# Single-residue replacements in a minibinder against a polymer-forming cytoskeletal protein

The target is the polymer-forming cytoskeletal protein of a Kerfeldbacteria bacterium.

Target sequence: MFDNRDKRTGETETIIGPTVQVEGNFQGAGDVVVEGQLSGTLKTQKSLRVGEQARVKADVEASDVFVSGEIRGNVKARGRLELTATGKVLGNIETATLVVAEGAVLHGKVTMAGKDALPLEPLEAERPVTGKKNQKSQDGK

Starting binder sequence: SSFRLNADVIAVGNGTVFRLRSRREARRLLRFLRRQLRGRDYELERDGNYVYLVVKGPLRLEAQ

Predicted starting complex, target first:
């Protein structure tokens, strides 16, 4: 009951602390946690977590995105975008799965991979009907 | 107080590369990270108008 746990294959986790402001383009392959501020672009192959105090003014692309703070910009979550009760996203969203807790704020157009995108909330965003295709699962498992 | 970082950041393969506009910004970042970088490998390289700081291993951009 063992033997293959010794492989440390995880990518580097990046943490941006609450007193840090980053201006520029971030690209990564690992999990990213933002507790401070970031402007520019943010792209990672794994998850992005935006803490309650965090403010992200950027276009974001990640596999999964968890938002407790604020994102101003477009968000592409290839798998799941989840907004907690304190989360705010102002911008257009593309994701396969969208979870919105009571109290979250979402303002913008939502496009759902693999389904016709319907807003989860009564938003004033444009309808996301731009040639909706079936889902594009990259889930190799 | 806050720390402002103007940089492009590439975090792959268990390492982080900062592309900075000047040696001054690189020194500011190294000063900010000094406690975390004690005893750790990092490289500072200049290429054209940019300075690159390469840090291996976990990195937290946060006050100590």
């Amino acid at each position: 009951m063992f033997d293959n746990r010794d492989k440390r294959t995880g990518e580097t986790e990046t943490i941006i602390g609450p007193t840090v402001q980053v201006e520029g383009n971030f690209q990564g392959a690992g999990d990213v946690v933002v507790e401070g501020q970031l402007s520019g672009t943010l792209k990672t192959q794994k998850s992005l977590r935006v803490g309650e105090q965090a403010r992200v003014k950027a276009d974001v692309e990640a596999s999964d995105v968890f938002v407790s703070g604020e994102i101003r910009g477009n968000v592409k979550a290839r798998g799941r975008l989840e907004l907690t009760a304190t989360g705010k996203v102002l911008g257009n969203i593309e994701t396969a799965t969208l979870v919105v807790a009571e109290g979250a704020v979402l303002h913008g157009k939502v496009t759902m991979a693999g389904k016709d995108a319907l807003p989860l909330e009564p938003l004033e965003a444009e309808r996301p009907v731009t040639g909706k295709k079936n889902q594009k699962s990259q889930d190799g498992k | 107080s806050s720390f402002r970082l103007n940089a492009d950041v590439i975090a792959v393969g268990n390492g982080t590369v900062f592309r900075l506009r000047s040696r001054r910004e690189a020194r500011r970042l190294l000063r900010f990270l000094r406690r975390q970088l004690r005893g750790r490998d990092y490289e500072l390289e200049r290429d054209g108008n940019y300075v690159y700081l390469v840090v291996k291993g976990p990195l937290r951009l946060e006050a100590q």

All structures and binding effects described here are computed, not measured.

## Glu62Arg

In the starting binder, the first template, loop residue Glu62 only grazes target Ile15, Gly17 and Val20. With Glu62Arg in place, predicted binding is about the same, and the template is kept. Arg62 still brushes target Gly17 and Val20, so the position seems too peripheral for a charge reversal to matter.

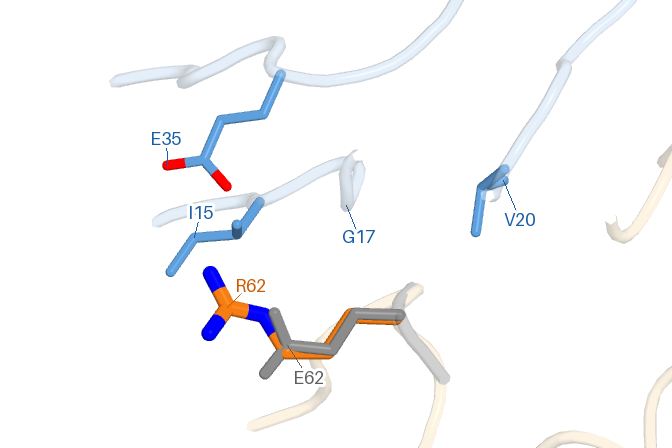
Glu62Arg, with the old side chain in gray, the new one in orange, and target Ile15, Gly17, Val20 and Glu35 in blue. The close-ups each come from a single predicted structure, whose polar contacts are dashed; the discussion ignores those that don't recur across predictions.

## Asp8Glu

Asp8, in the binder's first strand, hydrogen-bonds to the backbone and side chain of target Asn25. The predicted verdict on Asp8Glu is a severely impaired binder. No reliable bound arrangement emerges. The charge is conserved, so the extra methylene probably carries the carboxylate past its partners.

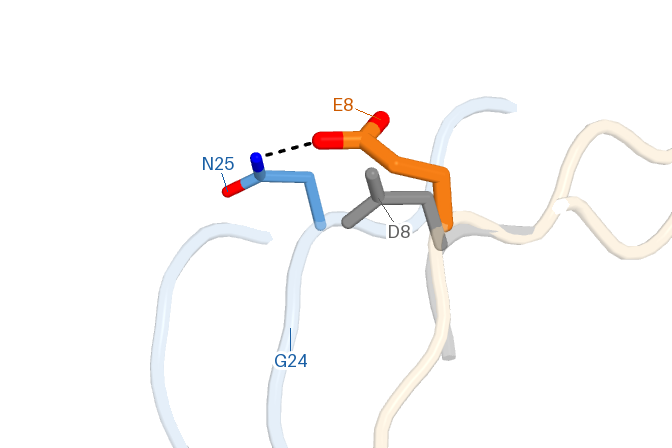
Asp8Glu beside target Gly24 and Asn25.

## Arg40Gln

Binder loop residue Arg40 makes no lasting contact with the target. When it becomes glutamine, predicted affinity falls. Gln40 makes no lasting contact either, so the interface does not explain the loss.

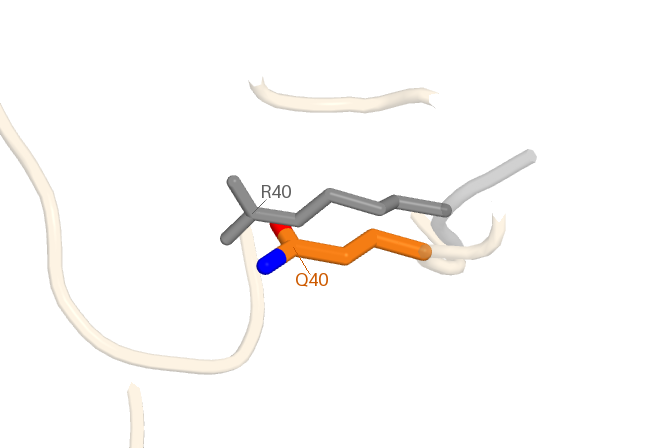
Arg40Gln, with no target residue near enough to show.

## Gly13Leu

Gly13, in the loop after the binder's first strand, lightly touches target Glu11. With Gly13Leu, the modelled hold on the target loosens. The Leu13 backbone hydrogen-bonds to target Thr12, but binder Val12 loses its packing against target Gly28 and Ala29. The loop may need glycine's flexibility or small size.

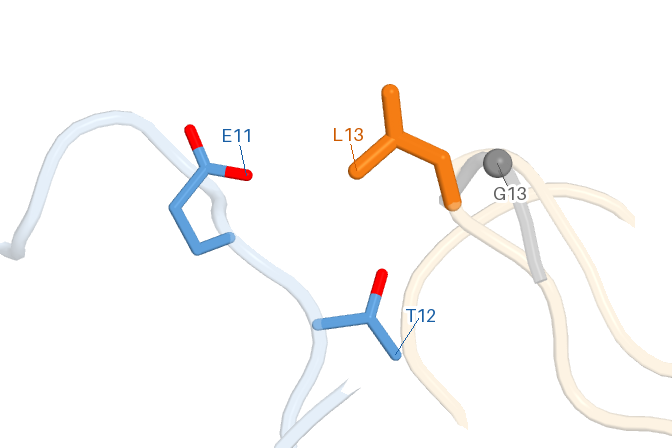
Gly13Leu near target Glu11 and Thr12.

## Thr16Tyr

Thr16, in the binder's second strand, makes only marginal contact with target Thr12. The Thr16Tyr mutant is predicted to engage the target more tightly than the template does, and takes its place. Tyr16 lies against target Thr14 and hydrogen-bonds to it. The longer side chain apparently bridges a gap, outweighing the lost contact between binder Val12 and target Ala29.

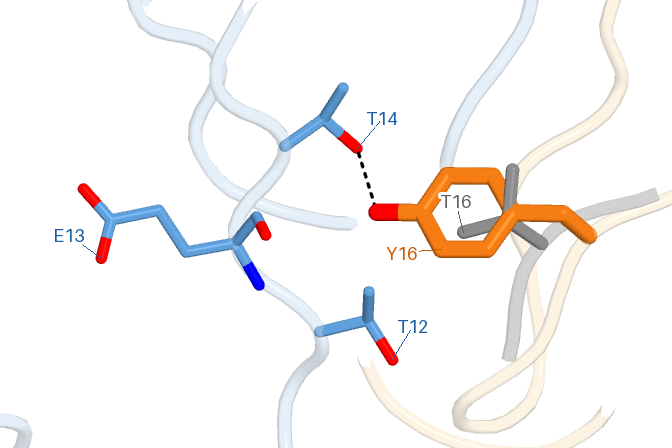
Thr16Tyr with target Thr12, Glu13 and Thr14.

## Leu5Gln

Leu5, in the binder's first strand, pairs its backbone with target Gln21 and Glu23 and rests against target Val22. With Leu5Gln in place, the binder is expected to bind far worse. The complex cannot be modelled with confidence. A polar amide is probably a poor neighbour for valine, and may unsettle the strand pairing.

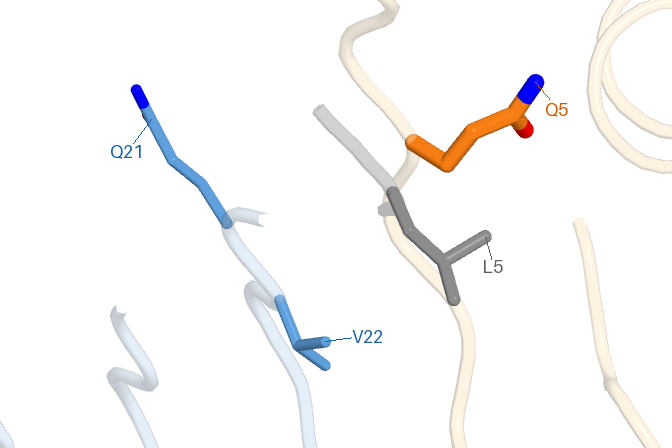
Leu5Gln laid onto the template's pose, with target Gln21 and Val22.

## Asp8Glu, repeated

Asp8Glu is now made in the Tyr16 template, where binder Asp8 still hydrogen-bonds to target Asn25. The computed verdict is again a severely impaired binder. Its placement is uncertain, suggesting that Tyr16 cannot compensate for a misplaced carboxylate.

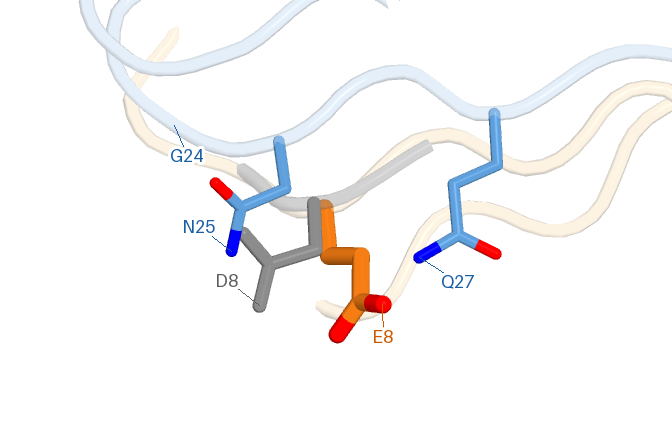
Asp8Glu with target Gly24, Asn25 and Gln27.

## Ala11Leu

Ala11, in the binder's first strand, sits against target Phe26 and forms backbone hydrogen bonds with target Gln27 and Ala29. When leucine is put here, predicted affinity falls sharply. No dependable binding mode is found, possibly because a space that suits a methyl group cannot take leucine without parting the strands.

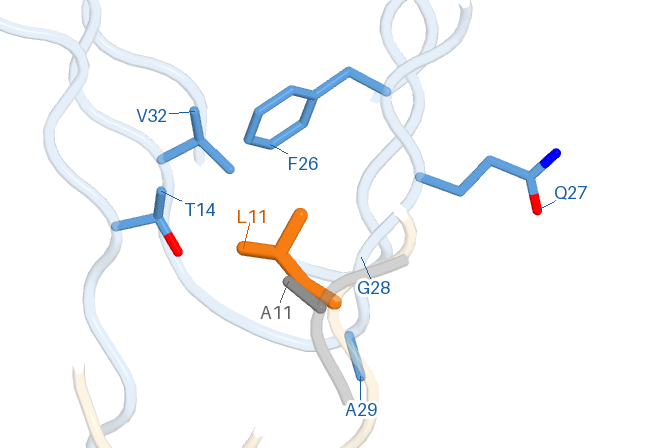
Ala11Leu among target Thr14, Phe26, Gln27, Gly28, Ala29 and Val32.

## Tyr16Trp

Binder Tyr16 offers target Thr14 both packing and a hydrogen bond. With Tyr16Trp, the predicted hold loosens greatly. Trp16 keeps the packing but not the bond, while binder Val12 regains contact with target Ala29. The missing hydroxyl and the bulkier ring may both contribute.

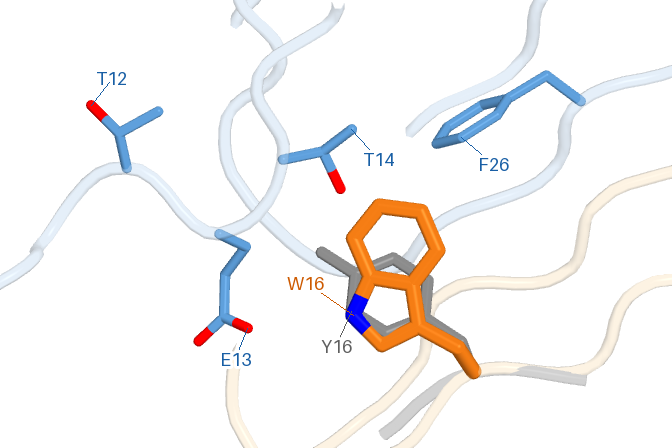
Tyr16Trp with target Thr12, Glu13, Thr14 and Phe26.

## Val9Ile

Val9, in the binder's first strand, pairs with the backbone of target Asn25 and Gln27 and leans on target Phe26. The binder bearing Val9Ile is predicted to engage the target more tightly, and becomes the template. Ile9 keeps these contacts, and binder Gly13 gains a backbone hydrogen bond with target Thr12. Isoleucine retains the β-branching that suits strands, and its extra carbon may fill the space beside Phe26 better.

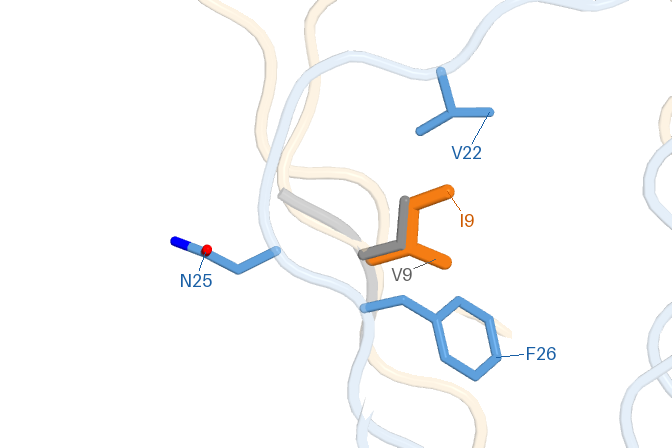
Val9Ile beside target Val22, Asn25 and Phe26.

## Leu61Lys

Leu61, near the binder's C-terminus, forms backbone hydrogen bonds with target Ile15 and Gly17 and nestles against target Ile16. With Leu61Lys in place, predicted binding is far worse. The pose shifts, leaving Lys61 against target Asp3 and near the like charge of target Arg5. Binder Leu5 and Ile9 pick up target Phe2, and Ile9 also meets target Val22. However, binder Ala11 loses target Phe26 and Ala29, and binder Gly13 loses target Thr12. The charge probably dislodges a hydrophobic anchor.

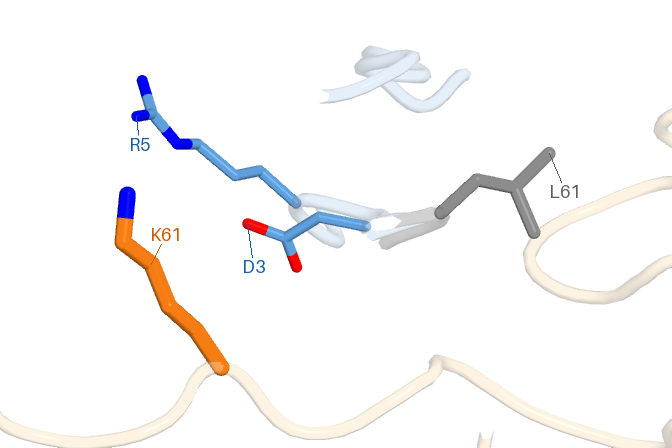
Leu61Lys, with the template laid onto the new pose, near target Asp3 and Arg5.

## Phe32Tyr

Phe32 reaches from the binder's helix to pack against target Val20. The predicted verdict on Phe32Tyr is an impaired binder. Yet Tyr32 keeps that contact and adds a hydrogen bond to target Thr19, while binder Leu61 gains packing with Val20. These contacts do not explain the loss, though partly burying a hydroxyl could cost more than its bond returns.

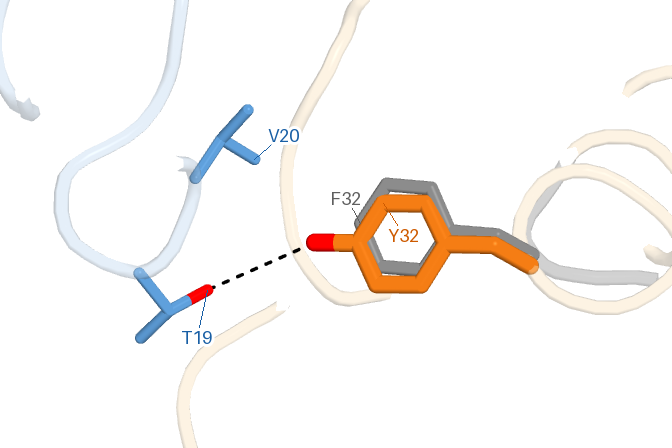
Phe32Tyr with target Thr19 and Val20.

## Leu5His

In the current template, binder Leu5 still pairs with the backbone of target Gln21 and Glu23. When it becomes histidine, computed affinity drops steeply. The mutant has no trustworthy docked position. As with glutamine, a more polar side chain seems ill suited to this stretch of strand.

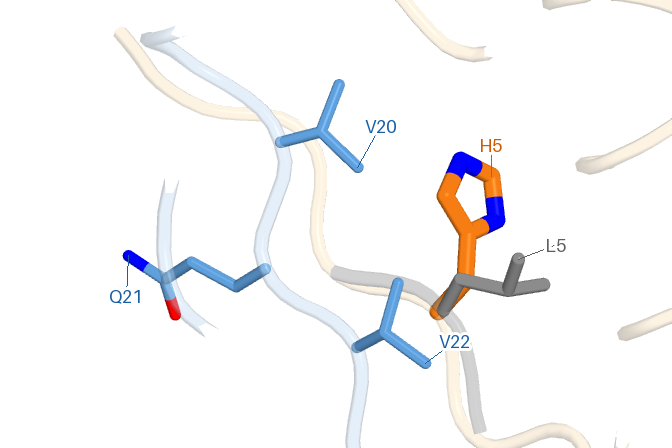
Leu5His near target Val20, Gln21 and Val22.

## Phe32Val

This replacement removes the binder's aromatic ring that rests on target Val20. With Phe32Val, the modelled hold loosens greatly. Val32 has no persistent target contact, although the backbone of binder Gly13 gains further hydrogen bonding to target Thr12. Valine is probably too short to reach Val20, and it is also a weak helix former.

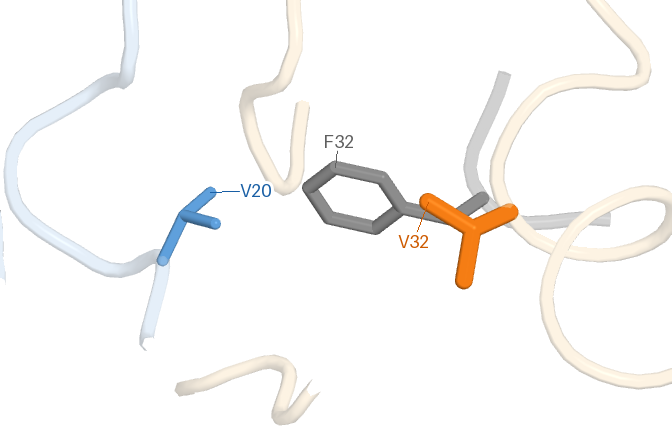
Phe32Val and target Val20.

## Tyr16Asp

Binder Tyr16 now packs against target Thr12 and Thr14, and hydrogen-bonds to Thr14 and the backbone of target Glu13. The Tyr16Asp mutant is predicted to engage less tightly than the template does. Asp16 keeps no stable contact, and binder Gly13 loses its bond to Thr12, although binder Val12 regains target Gly28 and Ala29. Aspartate likely lacks the necessary reach and packing surface.

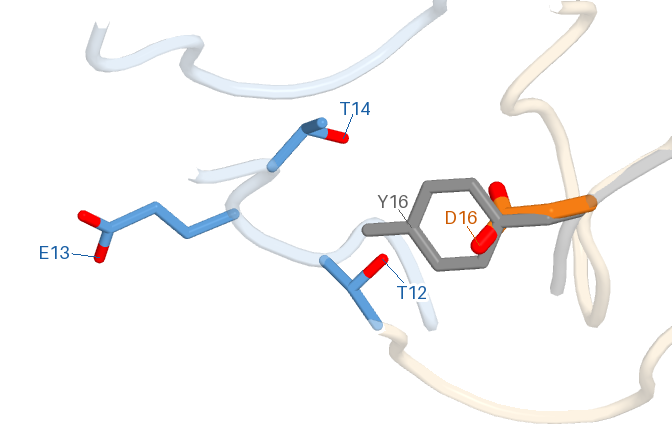
Tyr16Asp with target Thr12, Glu13 and Thr14.

## Ser2Pro

Ser2, just before the binder's first strand, only skims target Thr19 and Gln21 in this template. With Ser2Pro in place, the binder is expected to bind better, and the mutant becomes the template. Pro2 packs against Gln21, while the backbone bond between binder Gly13 and target Thr12 is lost. The proline ring supplies nonpolar surface and may stiffen the entry to the strand.

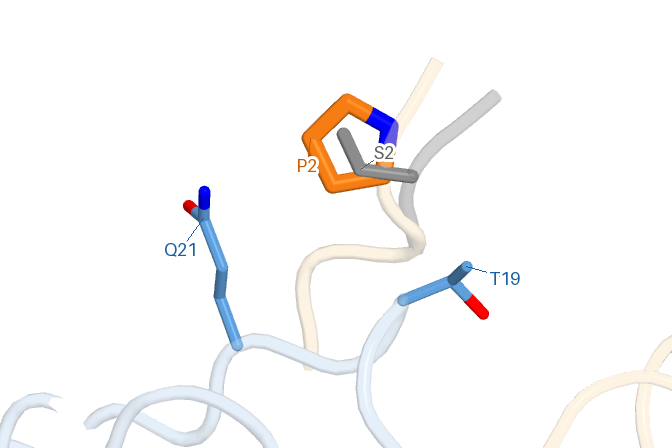
Ser2Pro beside target Thr19 and Gln21.

## Tyr16Gln

Binder Tyr16 retains its packing with target Thr12 and Thr14 and its hydrogen bonds to target Glu13 and Thr14. When glutamine replaces it, predicted affinity falls. Gln16 merely brushes the threonines, although binder Gly13 regains its bond to target Thr12 and binder Leu61 meets target Val20. A flexible amide apparently cannot stand in for a hydroxyl held on a rigid ring.

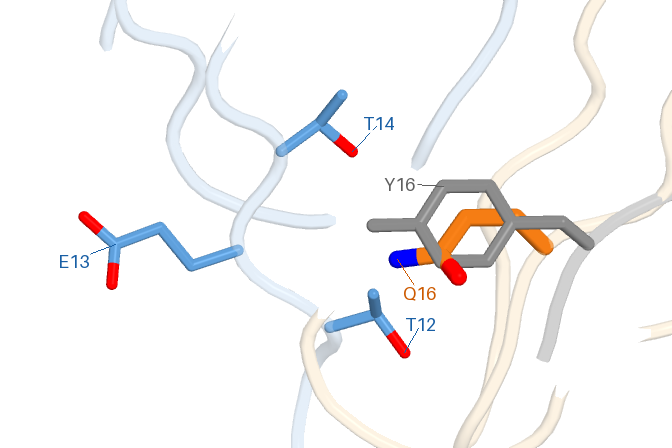
Tyr16Gln with target Thr12, Glu13 and Thr14.

## The resulting design

The best design carries Ser2Pro, Val9Ile and Thr16Tyr. It is predicted to bind far better than the starting binder, and its interface is modelled with confidence.

Final binder sequence: SPFRLNADIIAVGNGYVFRLRSRREARRLLRFLRRQLRGRDYELERDGNYVYLVVKGPLRLEAQ

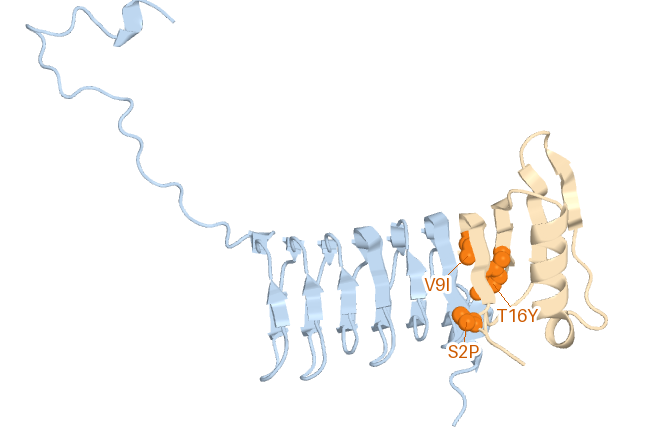
The final complex, with the target in pale blue, the binder in pale orange, and side chains that differ from the start as orange spheres.

## What the predictions favor

The predictions favor a binder strand, residues 3 to 11, that pairs backbone to backbone with the target from Thr19 to Ala29. Along it they prefer hydrophobic Leu5 by target Val22, the short carboxylate of Asp8 at target Asn25, and β-branched Ile9 and small Ala11 against target Phe26. Binder Pro2 suits the entry to this strand, and Gly13 the loop beyond it.

Elsewhere on the binder, they favor Tyr16, whose ring and hydroxyl together serve target Thr12 to Thr14, a nonpolar aromatic Phe32 on target Val20, and hydrophobic Leu61 on target Ile16.

They disfavor polar residues at binder position 5, a longer acid at 8, bulk at 11 or 13, and lysine at 61. Tryptophan or smaller polar residues at 16, tyrosine or valine at 32, and glutamine at 40 also weaken predicted binding. A new hydrogen bond alone does not ensure a predicted gain, as Gly13Leu and Phe32Tyr show.